# A minibinder against a Nitratireductor effector binding domain

The target is the effector binding domain of a bacterial transcription activator from Nitratireductor. Its site combines helices, strands and loops, with aromatic side chains set among polar and charged ones.

Target sequence: MNFELTERDAQTLFGMIWQGSHEEAARGEVKKVISLMEALRQKAVAAVGEDGGEYEHSGLIGISRNDRPYGFRYLVALPAALAAHVSHEDMRGHDFPRMSFATAWHGAEDGDVFSHYQSMSDWIEAQGLQWARRVLHHREEYTAPAILQGAPVLRLMMPVEKS

Starting binder, 91 residues: RRRRRRRDDDDDDDDKEEFRRFLEKMLDLFENGDFNFDFLSFLFNLADSIERQAKRLGLNSREIRKALKKAKKSRSFSAFKKLIRVLLREM

Backbone model:
């Protein structure tokens, strides 16, 4: 497994928040927000035309804030380049500071996402880093249009800081 | 009249009962296979939530720590089911 450190500049991400219980998530309730945002993403790509979809950077961004006792919040956002080309009454801007992440690409040959995050956690510790959870729990950057099929291609990202 | 442990400071008992109900719901979903799981990082969120609530409620026995470690390293729902059963037994 290939892990690396990367940064994301401070940014505003435009999207919709799902929030609910782990039970609701297990029943597929997050998928409803993801599906709506994917439709908006496709509309934005069409509006920009053939030059608009950078393959790697044109997918949805998911951000988990695991700050509830028996549930969590998950922001599903558009890449910044696409957000200007669509509107929806339920989309909101969400501000994030500059952050450092441990990252890895996850595809069908990498096993399950949960095990991959555990390997990332072990790697973070081995680097003398720690999981920096004050802003968000983890971030996922999808390659379009993978998000609705069992084992999607995505970038797994855990926020980190020096120990 | 409520029992003596259910005074104004009995939020801990209410919190433990809420955690028990949550764990029972999750175990039922895993055992009966009656869920549509298509959000792949769900287990990452779930494991973290269970660990945080167990620690907050003082559920940190050797058996709980062992089951949690195995659930975090496992690639199957059986380790999560065992973690939940250990927690329910010790509550």
């Amino acid at each position: 497994m290939n892990f690396e450190l990367t940064e994301r500049d401070a940014q505003t991400l435009f999207g919709m928040i799902w929030q609910g219980s782990h039970e609701e998530a297990a029943r597929g309730e997050v998928k409803k927000v993801i599906s709506l945002m994917e439709a908006l993403r496709q509309k934005a790509v069409a509006a920009v035309g053939e030059d608009g979809g950078e393959y790697e950077h044109s997918g949805l961004i998911g951000i988990s804030r695991n700050d509830r006792p028996y549930g969590f919040r998950y922001l599903v956002a558009l890449p910044a380049a696409l957000a200007a080309h669509v509107s929806h009454e339920d989309m909101r801007g969400h501000d994030f500071p500059r952050m450092s992440f441990a990252t890895a690409w996850h595809g069908a040959e990498d096993g399950d996402v949960f095990s991959h995050y555990q390997s990332m956690s072990d790697w973070i510790e081995a680097q003398g880093l720690q999981w920096a959870r004050r802003v968000l729990h983890h971030r996922e950057e999808y390659t379009a249009p993978a998000i609705l099929q069992g084992a999607p291609v995505l970038r797994l990202m855990m926020p980190v800081e020096k120990s | 009249r409520r029992r003596r442990r259910r005074r104004d400071d009995d939020d801990d008992d209410d919190d433990k009962e809420e955690f028990r109900r949550f764990l029972e719901k999750m175990l039922d979903l895993f055992e009966n296979g009656d869920f549509n799981f298509d959000f792949l990082s769900f287990l990452f969120n779930l494991a973290d939530s269970i660990e945080r609530q167990a620690k907050r409620l003082g559920l940190n026995s050797r058996e709980i720590r062992k089951a949690l470690k195995k659930a975090k390293k496992s690639r199957s729902f059986s380790a999560f089911k065992k973690l939940i059963r250990v927690l329910l037994r010790e509550m």

At the start, binder helix 1 lies against target H22, E23 and Y70, and the loop after it passes target A26 and V30. Binder helix 2 runs across the target's strands, with target H22 and N66 on one side and F114 on the other.

All structures here are computed, and the effect of each swap is inferred from those predictions rather than measured. Each trial modifies the running best, the most favorably ranked design so far.

## The A26 edge and the outer aromatic contacts

Trial 1 makes N36L in the binder loop, where the backbone of N36 hydrogen bonds to that of target A26. With N36L, the binder's predicted hold on the target tightens, and the swap is kept. L36 only grazes target A26, so the contacts do not explain the gain.

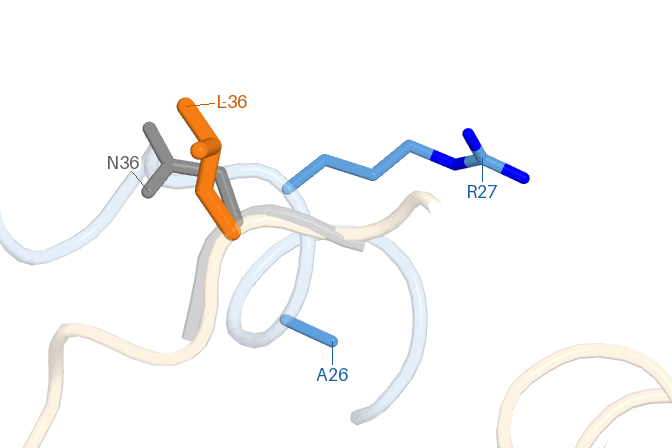
N36L near target A26 and R27, with the old side chain gray, the new one orange and the target's residues blue. Here and below, any dashes link polar atoms that lie close in one sampled model; the description keeps to bonds found in a majority of the models.

Trial 2 makes F19H in binder helix 1. F19 rests against target Y70 and hydrogen bonds to it through the backbone. The F19H form is predicted to perform worse than the running best, so F19 stays. Histidine still touches and bonds to target Y70, but binder S49 loses its hydrogen bond to target H22. The smaller, more polar ring may support this aromatic patch less well.

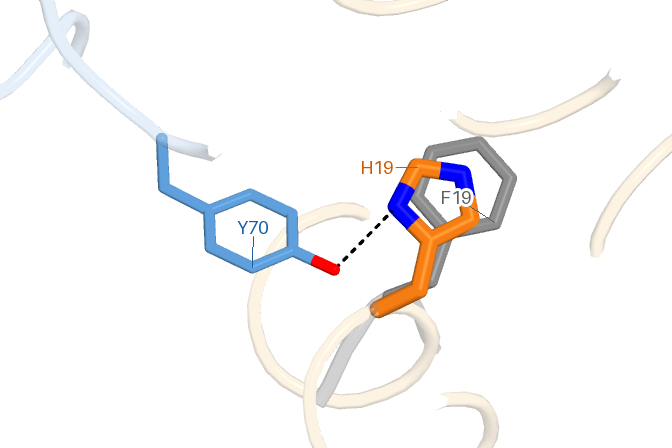
F19H beside target Y70.

Trial 3 makes L29M, also in helix 1, where the leucine lightly brushes target E23 and R27. The L29M mutant is expected to bind far less avidly than the running best and is dropped. Methionine lies against target E23 and A26, while binder L40 loses target V113 and binder S41 loses target H138. The longer side chain may shift the binder, gaining local contact at a cost farther away.

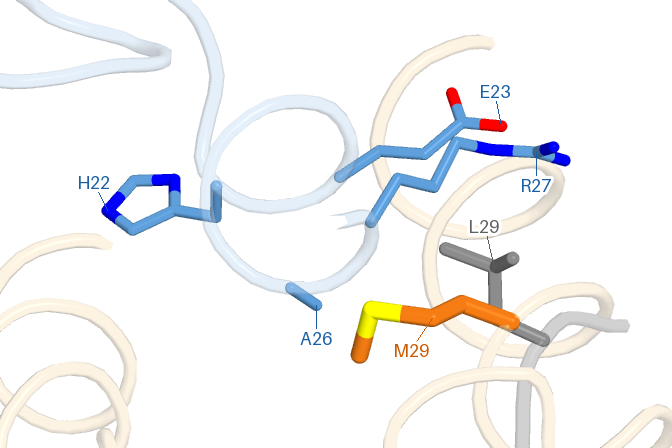
L29M among target H22, E23, A26 and R27.

Trial 4 makes F80M in binder helix 4, replacing a ring that sits against target F114. In the presence of F80M, modelled binding appears diminished, and F80 is retained. Methionine finds no lasting contact with the target. A flexible chain is probably a poor substitute for a broad ring against target F114.

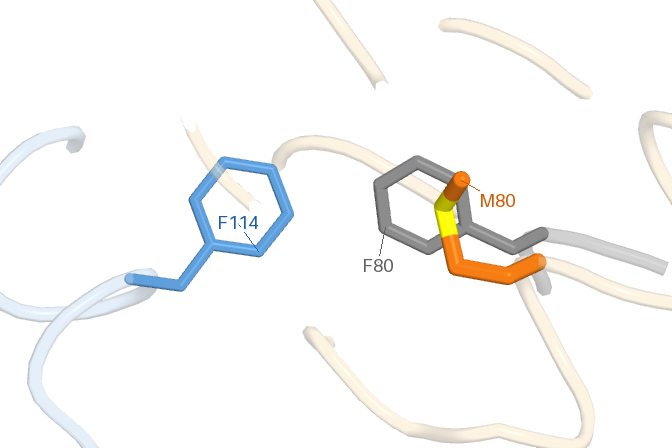
F80M next to target F114.

## Around target H22 and the strands

Trial 5 pairs L40G with S49T. Binder L40, just before helix 2, touches target V113 and L154, and binder S49 hydrogen bonds to target H22 and N66. The pair is predicted to benefit binding relative to the running best, and both swaps are carried forward. G40 hardly reaches target V113. T49 keeps the bond to target H22 and nestles against H22 and Y70, while binder Q53 gains a bond to the backbone of target P69. Threonine's methyl group may add packing, and glycine may ease the turn into the helix, but neither swap can be credited alone.

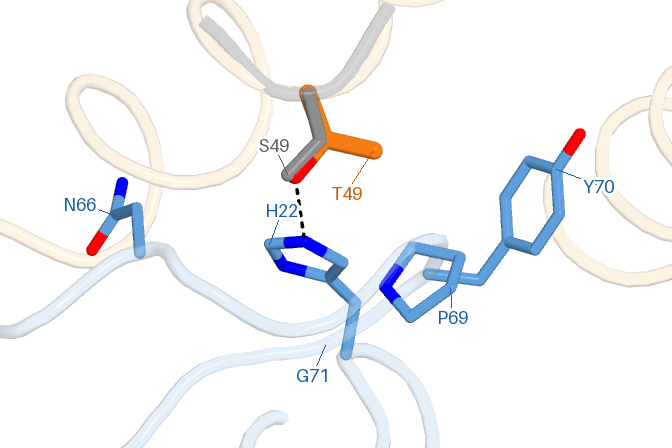
S49T among target H22, N66, P69 and Y70.

Trial 6 makes S41G in helix 2. The binder's serine hydrogen bonds to target H138 and E140 in the strands. With S41G, the computed hold on the target is essentially unchanged, so the running best keeps S41. G41 bonds to target E140 through its backbone, and binder G40 gains a backbone bond to target Y142. These may make up for the missing hydroxyl.

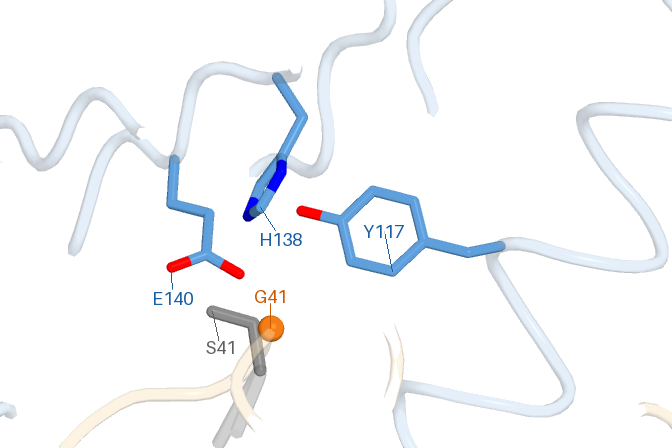
S41G near target Y117, H138 and E140.

Trial 7 combines E18S and M26R in helix 1. Binder E18 leans on target Y70, and binder M26 on target H22. This form is predicted to perform far worse than the running best and is discarded. The model cannot place the binder with confidence, so there are no new contacts to interpret. Shortening residue 18 or putting a charge beside target H22 could each be responsible.

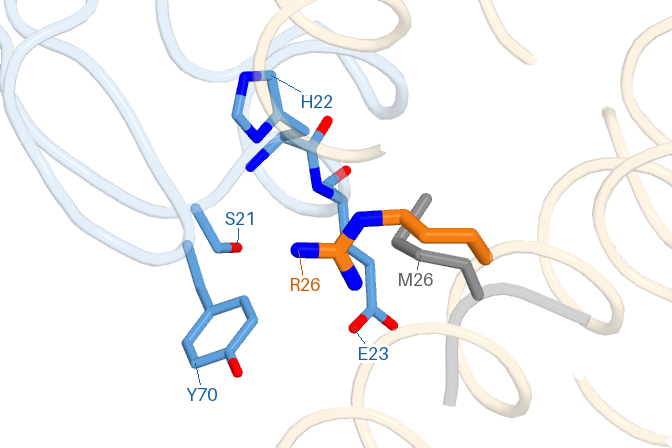
M26R near target S21, H22, E23 and Y70.

Trial 8 makes T49I. Binder T49 hydrogen bonds to target H22 and fits against both H22 and Y70. The T49I mutant should, by prediction, bind much less avidly than the running best, and T49 stays. Isoleucine still touches target H22 but loses the hydrogen bond and the contact with target Y70, and binder S41 loses its bond to target E140. The position seems to suit a small side chain with a hydroxyl, which serine and threonine both offer.

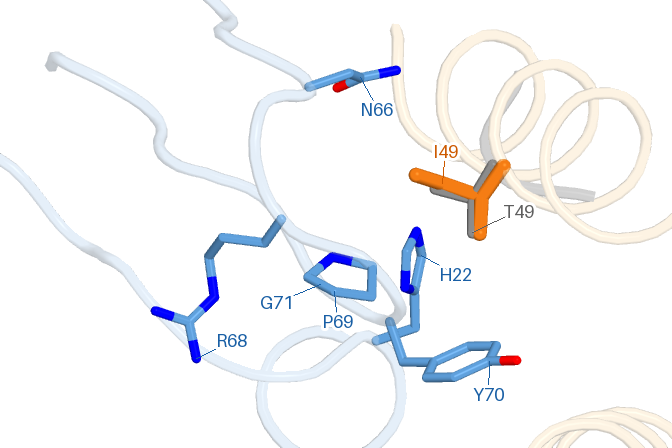
T49I among target H22, N66, P69 and Y70.

Trial 9 makes F42H in helix 2, where the phenyl ring lies on target H22, A25 and A26. In the presence of F42H, predicted binding appears unaffected, and the swap is not adopted. The binder's histidine settles against target V30 and F72 instead. This suggests that the original hydrophobic packing is replaceable.

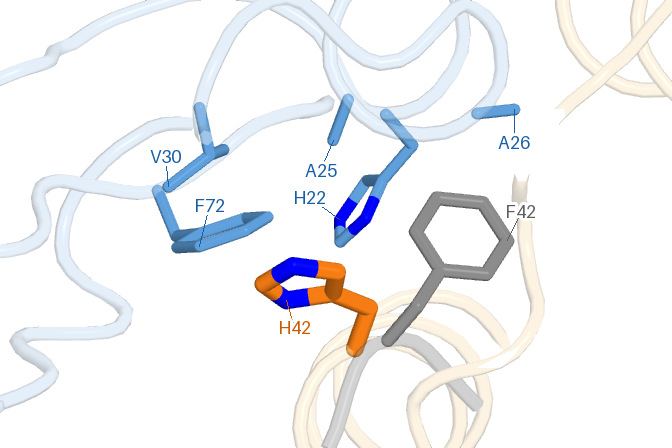
F42H among target H22, A25, A26, V30 and F72.

## The flanks at target D112 and Y70

Trial 10 makes L43R in helix 2, where the leucine contacts target F114. L43R is predicted to be beneficial for binding, and it joins the running best. Arginine keeps that contact and adds a salt bridge to target D112, while binder F37 gains contact with target K31 and I34. Arginine probably suits the spot because its hydrocarbon stem can cover a ring while its charged tip reaches a nearby acid.

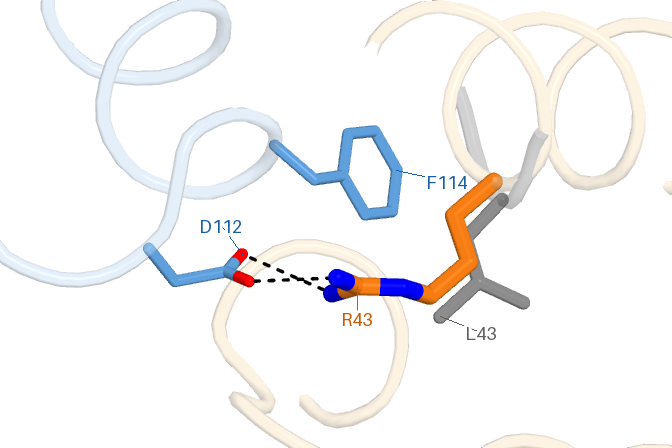
L43R beside target D112 and F114.

Trial 11 makes Q53H. Binder Q53 hydrogen bonds to the backbone of target P69 and touches target Y70. With Q53H, the modelled hold on the target stays about the same, and Q53 remains. Histidine preserves both interactions and also rests on target P69. Either side chain can donate a hydrogen bond, which likely makes them interchangeable here.

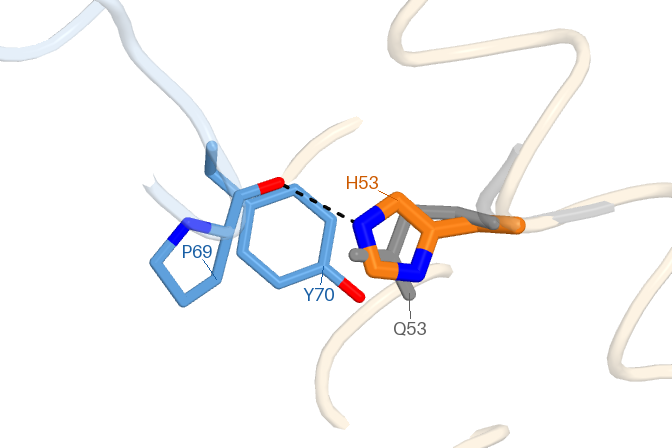
Q53H beside target P69 and Y70.

Trial 12 makes R56L farther along helix 2, where the arginine only skims target Y70. The R56L form is computed to perform worse than the running best and is set aside. Leucine makes no consistent target contact, and the binder's hydrogen bonds around target N66 and P69 rearrange. These changes do not clearly account for the decline.

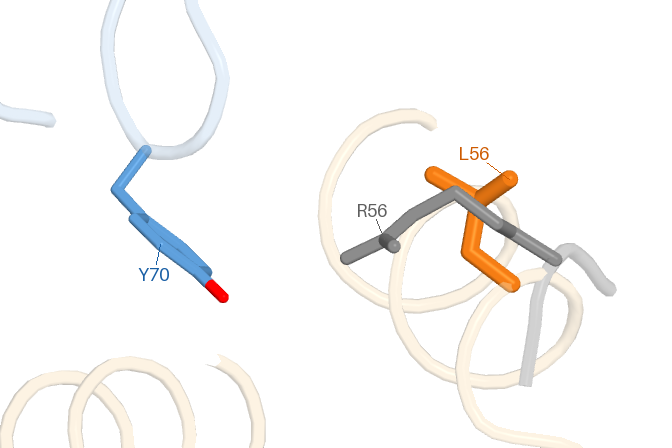
R56L near target Y70.

## The faces of binder helices 1 and 2

Trial 13 combines L29Y and R43S. Binder L29 now touches target E23, and binder R43 pairs with target D112 while lying on F114. The double mutant is expected to bind far less avidly than the running best, and neither swap is kept. Y29 hydrogen bonds to the backbone of target A26 and presses on A26 and R27. S43 still touches target F114 but forms no salt bridge, and binder F39 loses target V30 and F72. A bulkier residue 29 may displace the loop, and the lost charge may matter too, but the two effects cannot be separated.

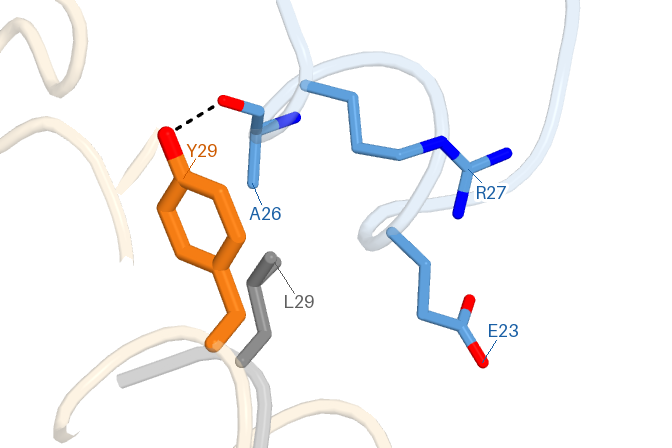
L29Y near target E23, A26 and R27.

Trial 14 makes N45L in helix 2. Binder N45 hydrogen bonds to target S64 and N66 and contacts target F72. In the presence of N45L, computed binding appears much the same, so N45 stays. Leucine fits against target S64, N66, F72, H137 and H138, and binder D48, T49 and Q53 gain hydrogen bonds to the target. The extra packing and neighboring bonds plausibly offset the loss of the amide.

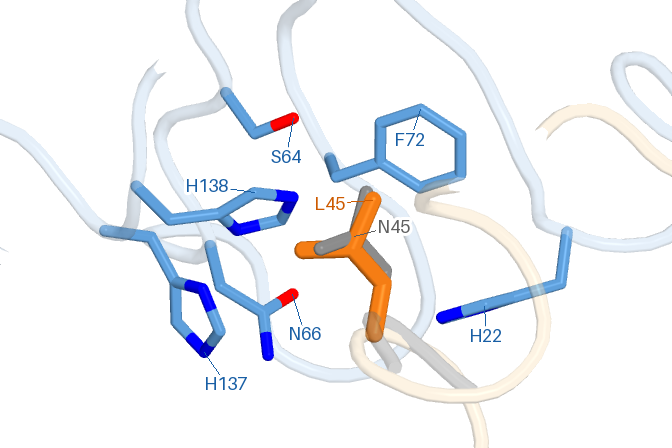
N45L among target S64, N66, F72, H137 and H138.

Trial 15 pairs E18Y with S74N. Binder E18 rests on target Y70, and binder S74, in a loop, just brushes target D112 and S115. Together the swaps are predicted to be strongly detrimental to binding, and both are dropped. Y18 still meets target Y70, while N74 has no stable target contact. Binder S41, F44 and N45 lose interactions with target H138, H137 and S64, respectively. The binder may sit differently on the strands, though it is unclear which swap would cause this.

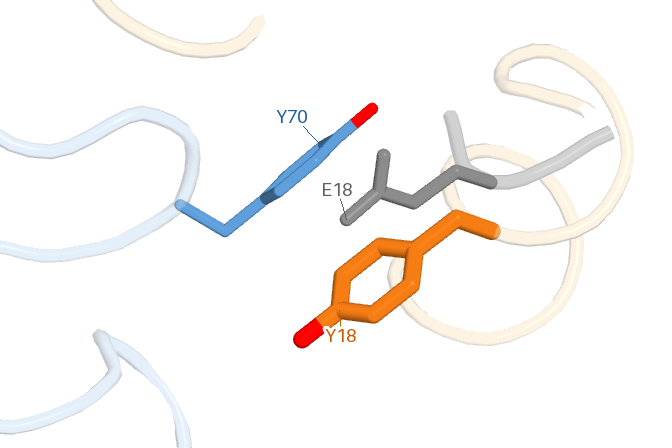
E18Y beside target Y70.

Trial 16 makes F42Q, again replacing the binder ring that lies on target H22, A25 and A26. With F42Q, the predicted hold on the target tightens, and the swap is kept. Glutamine makes only glancing contact with target A25, A26 and F72. Binder G40 gains a backbone bond to target Y142, and binder L29 and D38 gain contact with target A26 and K31, though binder F37 loses contacts. As with histidine, the phenyl ring proves dispensable, and the slimmer glutamine may also give the loop room to settle.

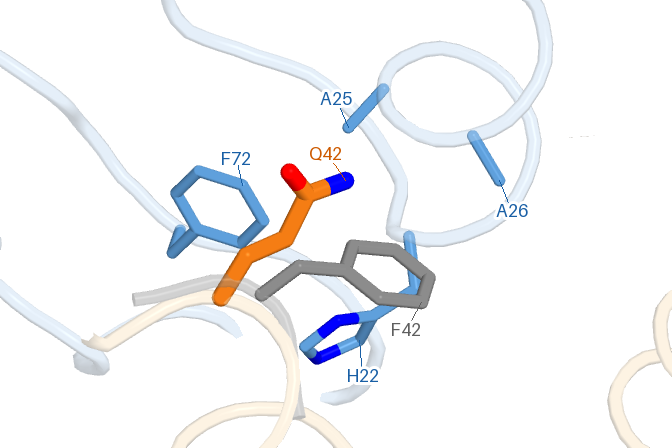
F42Q among target H22, A25, A26 and F72.

Trial 17 makes K25Y in helix 1, where the lysine lies against target E23. The K25Y form is predicted to perform worse than the running best, so K25 stays. Tyrosine also touches target E23, but binder L29 loses target A26. Removing a positive charge beside an acid may contribute, as may the ring's bulk.

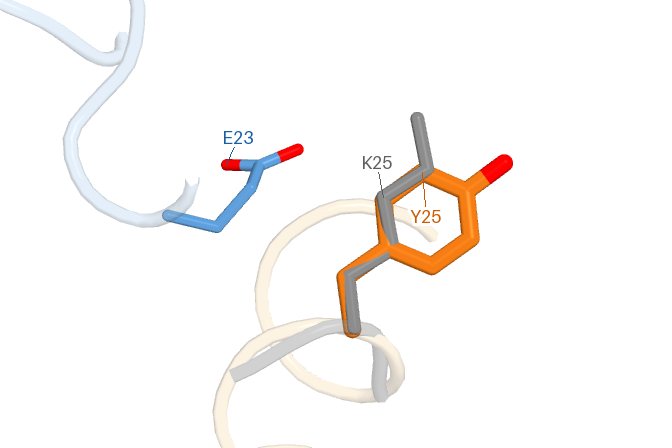
K25Y beside target E23.

## The resulting interface

The best design overall comes from trial 16 and carries N36L, L40G, F42Q, L43R and S49T. It is predicted to bind far better than the start, and its interface is modelled with confidence.

Final binder: RRRRRRRDDDDDDDDKEEFRRFLEKMLDLFENGDFLFDFGSQRFNLADTIERQAKRLGLNSREIRKALKKAKKSRSFSAFKKLIRVLLREM

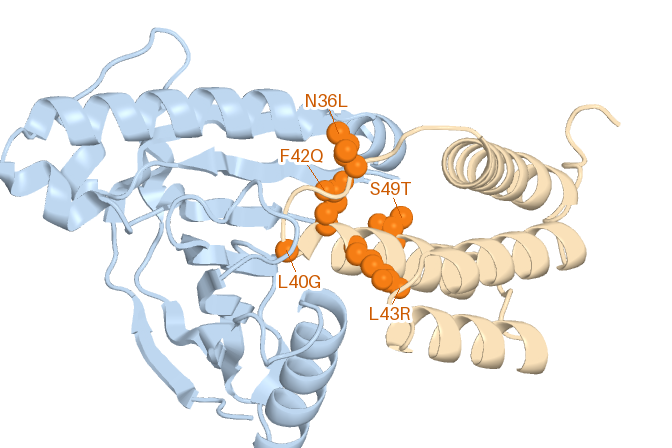
The whole final complex, with the target pale blue, the binder pale orange and the side chains that differ from the start as orange spheres.

## What the target wants from a binder

The predictions favor covering the target's aromatic patches. Around target H22 and Y70, binder F19, F22 and M26 supply nonpolar surface, with phenylalanine preferred to histidine at 19. Binder position 49 favors a small hydroxyl side chain that can bond to target H22. Target F114 is covered by binder R43, F44, A47 and F80, with a ring preferred at 80. Arginine outranks leucine at 43, although its salt bridge to target D112 is absent from the final model. Binder F39 and F44 reach onto the target's strands, but neither was varied.

In the binder loop and early helix 2, the models favor leucine at 36 and glutamine at 42, along with glycine at 40, which was tested only together with S49T. Binder positions 41, 45 and 53 tolerate glycine, leucine and histidine, respectively, without predicted gain.

The predictions argue against isoleucine at binder position 49, methionine at 29 or 80, tyrosine at 25 and leucine at 56. The pairs E18S with M26R, L29Y with R43S, and E18Y with S74N are also best avoided. On this target, a swap that adds local contact can still weaken predicted binding, so the whole interface needs checking after each one.